Engineer: The surface this binder covers is a spread of helices, strands and loops on a DUF4262 domain-containing protein from Streptantibioticus silvisoli.

The target sequence is: MNDKYDTYLLMLRERIERDGYAAQYVFGDPATGAAPYGYTVGLHERDGYELVVCGLDASTTAVVLRRLAEQLRREAVQPVADLRVPGIIVGFDLLLRPVQDPDALGIVGALYGFDPPAWQAVWPDAKGHFPGDQEHGYGVSAAGQRLL

The starting 90-residue minibinder is: DDDDEELTLEDLLASARAASSSSSSSSLFLSASMSAEEIIARVKRRFPGSEPLSADEEVGYYWFRLANGRELGLLVDKENGGPSFFERER

Analyst: All structures and binding outcomes here are predictions from modelled interfaces, not measurements. Each candidate is built on the baseline, the best design so far.

Engineer: Do the substitutions R17K and R88K make a weaker binder? R17, in the binder's first helix, rests on target V140, while binder R88 has no steady partner.

Analyst: Predicted binding is about equivalent, so the baseline stays. Neither lysine can be placed reliably, though both preserve the positive charge.

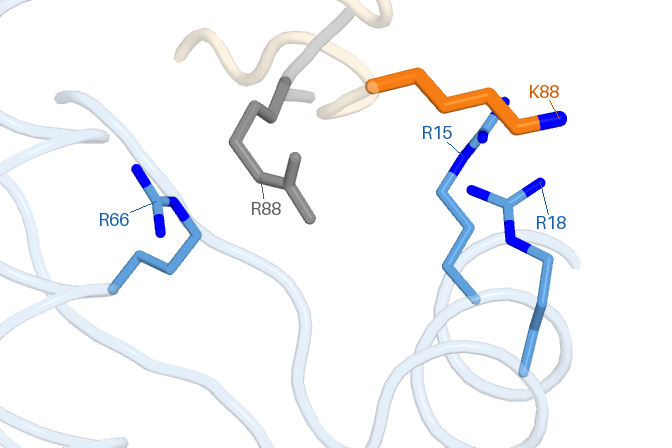
R88K overlaid on the earlier pose near target R15, R18 and R66, with the old side chain gray, the new one orange and target residues blue. Each close-up shows one of several predicted models, with close polar atoms joined by dashes; only those that persist from model to model count as bonds in the text.

Engineer: Tell me whether D3Q with L12K binds better or worse. Binder loop residue D3 forms a salt bridge with target R66, and helical L12 nestles among target L56, T60, I89 and W123.

Analyst: Worse, by prediction. The pose is uncertain, but a charge in that largely nonpolar pocket or the loss of the salt bridge could be responsible.

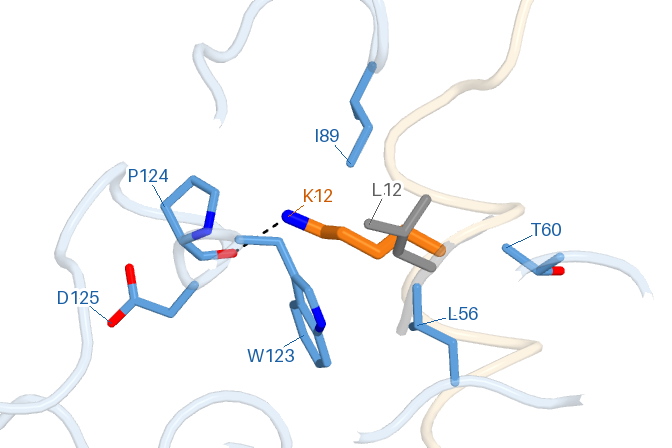
L12K with target L56, T60, I89 and W123.

Engineer: Is binding diminished by T8D and Y61S? The binder's T8 grazes target I89, and its strand residue Y61 lies against target Y8.

Analyst: It is predicted to be undiminished, though no better, so the baseline stands. Without dependable contacts, the tolerance for losing the ring is unexplained.

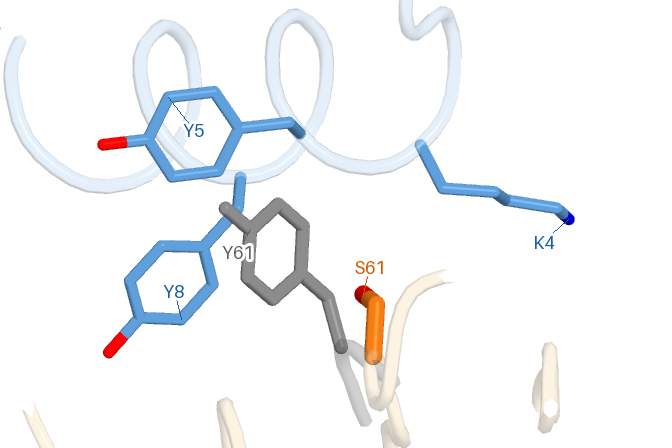
Y61S with target K4, Y5 and Y8.

Engineer: Do E5Q and A16I strengthen the hold? Binder E5 hydrogen-bonds through its backbone to target R67, and helical A16 sits against target W123.

Analyst: No, modelled binding weakens. The arrangement is unresolved, but branched isoleucine may be too bulky where alanine meets the tryptophan.

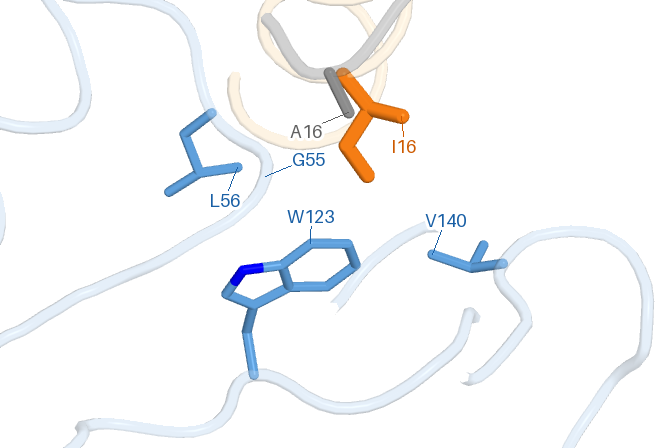
A16I with target G55, L56, W123 and V140.

Engineer: Does L12E with L13I outperform the baseline? Both binder leucines touch target W123, L12 from within its pocket.

Analyst: It is predicted to underperform. No clear pose emerges, though burying glutamate's charge would plausibly be costly.

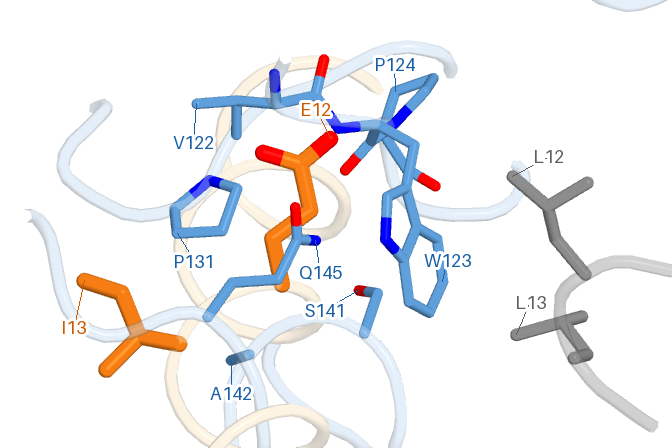
L12E and L13I overlaid on the earlier pose near target W123 and P124.

Engineer: Would you keep or drop L7E with L12M? Binder L7 pairs backbone to backbone with target V90, and L12 is that same pocket leucine.

Analyst: Drop it; computed binding suffers. The geometry is uncertain. Methionine is nonpolar, so the pocket may care about shape too, but the glutamate could equally be to blame.

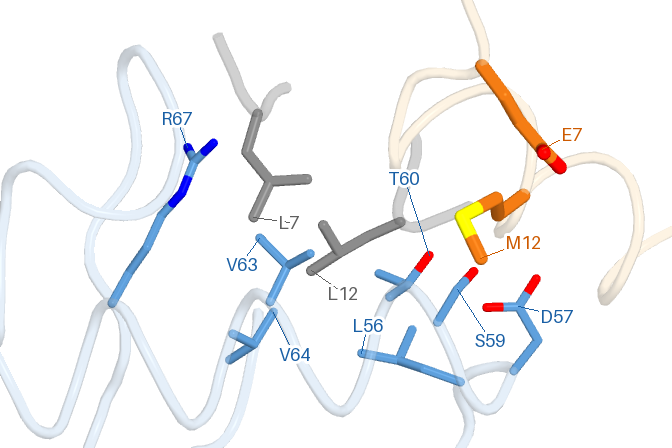
L12M and L7E overlaid on the earlier pose near target L56, T60, V64 and R67.

Engineer: Do S15P and F86V weaken the binder? Its helical S15 touches target L56 and hydrogen-bonds to target D57 and T60, while its F86 brushes target A23.

Analyst: Yes, it is predicted to be weaker. The new contacts are unknown, but proline lacks serine's hydroxyl and may distort the helix.

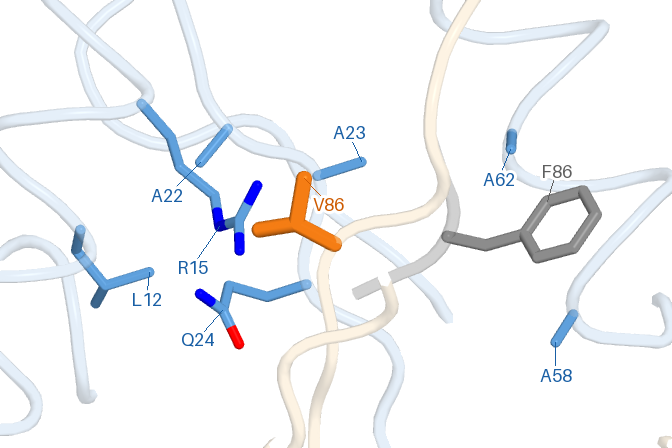
F86V overlaid on the earlier pose near target L12, R15 and A23.

Engineer: Is D56N with N80I better or worse? Binder D56 has no stable contact, and loop residue N80 leans on target Y5.

Analyst: Neither; predicted binding is about equal, so the starting design remains the baseline. Isoleucine reaches target Y5 and I107, the pose shifts, and binder S22 meets target P30, all without evident benefit.

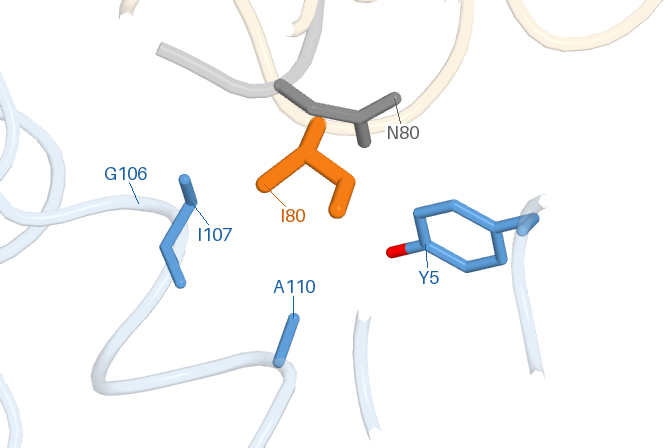
N80I with target Y5, G106, I107 and A110.

Engineer: Is binding diminished with L12H and A16L? Both original helix residues press against target W123.

Analyst: Yes, the prediction is diminished binding. With no trustworthy pose, I can only infer that polar histidine suits the pocket poorly, or that leucine crowds the tryptophan.

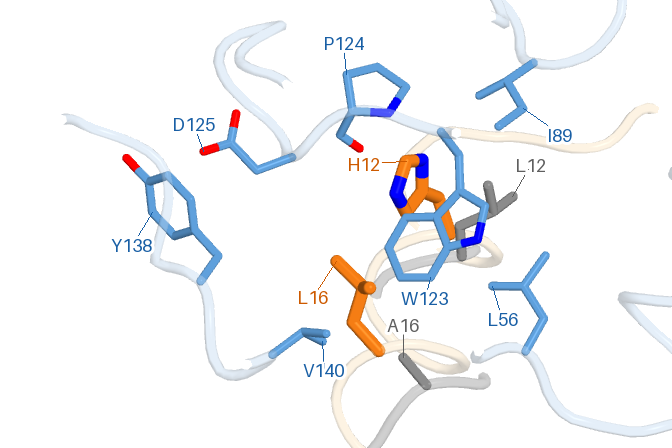
L12H and A16L with target L56, I89 and W123.

Engineer: Do G73V and S84Q, both in binder strands, tighten the hold? G73 has no steady partner, and S84 skims target Q24, Y25 and F27.

Analyst: Yes, predicted binding strengthens, and this becomes the baseline. Valine meets target Y8, while glutamine lightly touches target Y25 and V26. The pose shifts, bringing binder F29 onto target P30 and binder D56 into a hydrogen bond with target N2. Added nonpolar surface may help, but neither substitution is isolated.

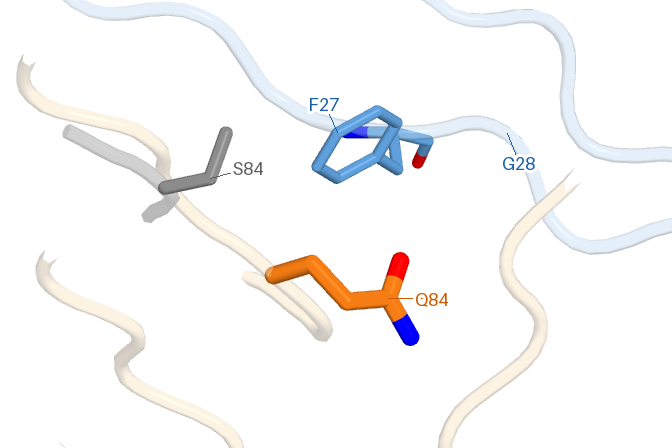
S84Q near target F27 and G28, with the old binder overlaid on the new pose.

Engineer: Does D3W with L74R outperform that baseline? Binder D3 pairs with target R66, and strand residue L74 just reaches target F27.

Analyst: No, it underperforms in the prediction. Its placement is unclear, but losing a salt bridge or putting a charge beside phenylalanine could hurt.

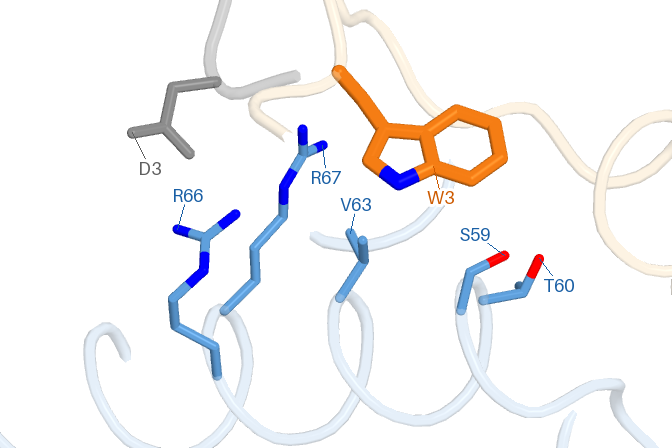
D3W overlaid on the earlier pose near target V63, R66 and R67.

Engineer: Would you keep E6R with L13I? The binder's loop residue E6 rests on target V90, and its L13 on target W123.

Analyst: Either way, predicted binding hardly shifts, so the baseline stays. Arginine only grazes target R67, and isoleucine target W123, suggesting that neither original contact is crucial.

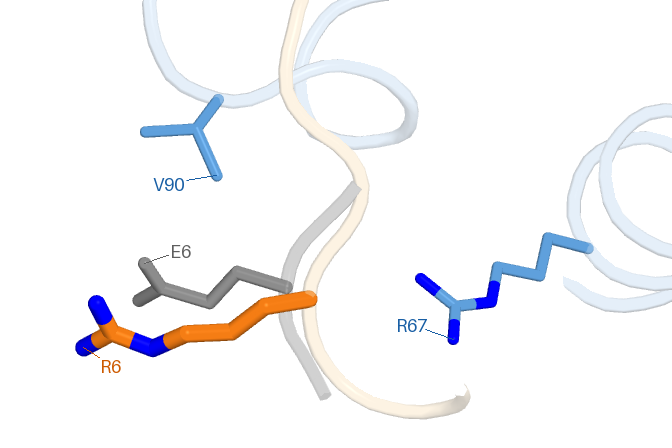
E6R with target R67 and V90.

Engineer: Do N80F and E89D make a weaker binder? These loop residues currently make only glancing contact, N80 with target G106 and E89 with target R15.

Analyst: It is predicted to be far stronger, in fact, and both carry forward. Phenylalanine settles against target Y5, G106, I107 and A110, and aspartate forms a salt bridge with target R18. Binder Y61 trades target K4 for T7 and M11, while binder D56 loses its hydrogen bond. The ring may fill its patch better than isoleucine does, though the salt bridge could share the credit.

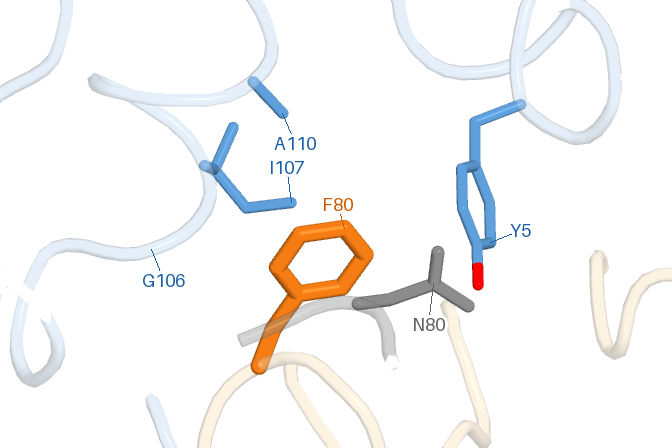
N80F with target Y5, G106, I107 and A110.

Engineer: Tell me whether E6Y with P83S binds better or worse. Binder E6 touches target V90, and loop residue P83 shares a backbone hydrogen bond with target F27.

Analyst: Far worse, as modelled. Tyrosine retains the contact with target V90, but serine bonds to target Q24 instead of F27, and binder Y61 loses target T7 and M11. Proline's rigidity may hold the loop in register, although a tyrosine effect cannot be excluded.

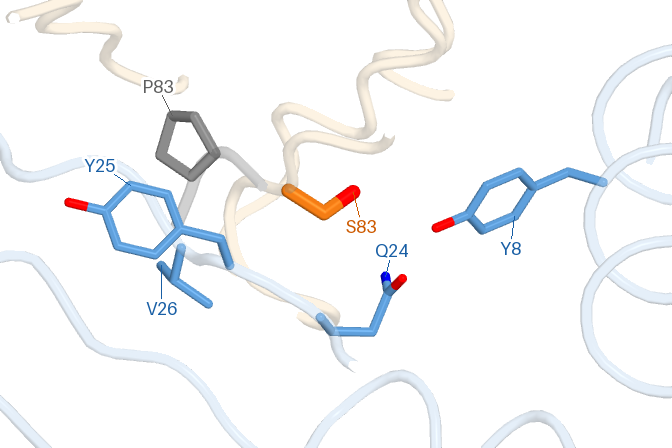
P83S near target Y8, Q24, Y25 and V26, with the old binder overlaid on the new pose.

Engineer: Is binding diminished by V73G and F80H? Binder V73 lies against target Y8 and M11, and F80 covers target Y5, G106, I107 and A110.

Analyst: Yes, predicted binding is greatly diminished. Neither replacement holds a steady contact, the pose moves, and binder D77 loses its salt bridge with target K4. Nonpolar packing at one or both positions probably matters.

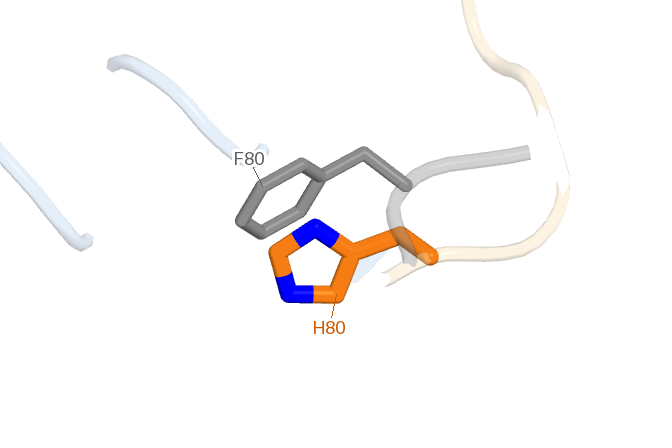
F80H, with the old binder overlaid on the new pose and no target residue near enough to draw.

Engineer: Do D2S and G81R strengthen the hold? In the binder's loops, D2's backbone hydrogen-bonds to target R67, and G81 brushes target V26.

Analyst: Yes, computed binding strengthens, and both are kept. Serine only skims target R67, while arginine lies along target Y37 and A104 and forms a salt bridge with target D101. Those contacts offer a plausible reason, though the substitutions come as a pair.

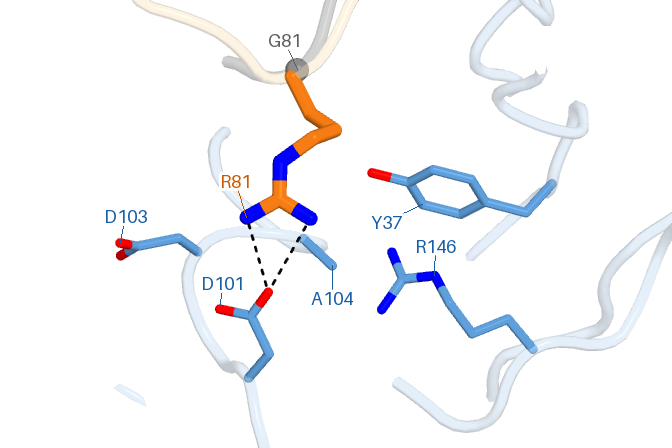
G81R with target Y37, D101, D103 and A104.

Engineer: Which design is best overall?

Analyst: That candidate, which carries D2S, G73V, N80F, G81R, S84Q and E89D. It is predicted to bind far better than the start, with a confidently modelled interface.

Its sequence is: DSDDEELTLEDLLASARAASSSSSSSSLFLSASMSAEEIIARVKRRFPGSEPLSADEEVGYYWFRLANGRELVLLVDKEFRGPQFFERDR

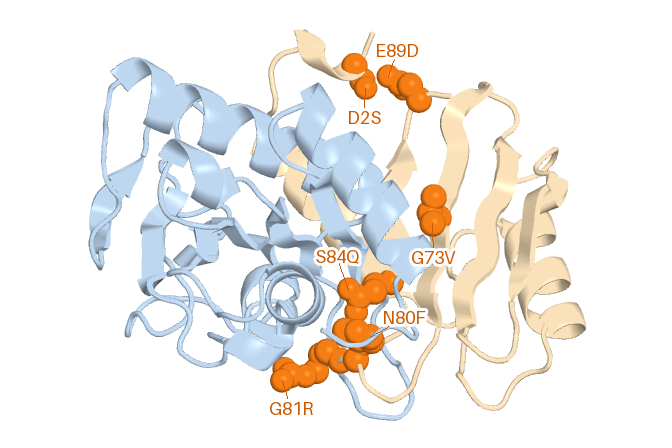
The final complex, with the target pale blue, the binder pale orange and side chains that differ from the start as orange spheres.

Engineer: So what does this target want from a binder?

Analyst: The predictions favor a binder helix with leucine at 12 in the pocket by target W123, a hydrogen-bonding serine at 15 and a small alanine at 16. They favor nonpolar or aromatic strand residues, binder V73, Y61 and F86, over target Y8 and M11, although Y61 appears dispensable in the starting design.

In the binder's loop, they favor phenylalanine at 80 against target Y5 and I107, arginine at 81 beside target D101, and proline at 83, which together with binder F85 pairs with the target backbone at F27 and Y25.

They disfavor charged or polar residues at binder position 12, proline at 15, bulk at 16, serine at 83, and stripping the nonpolar side chains from 73 and 80. Both candidates that replace binder D3 also fare worse. Because every candidate changes two positions, each single-residue preference remains an inference.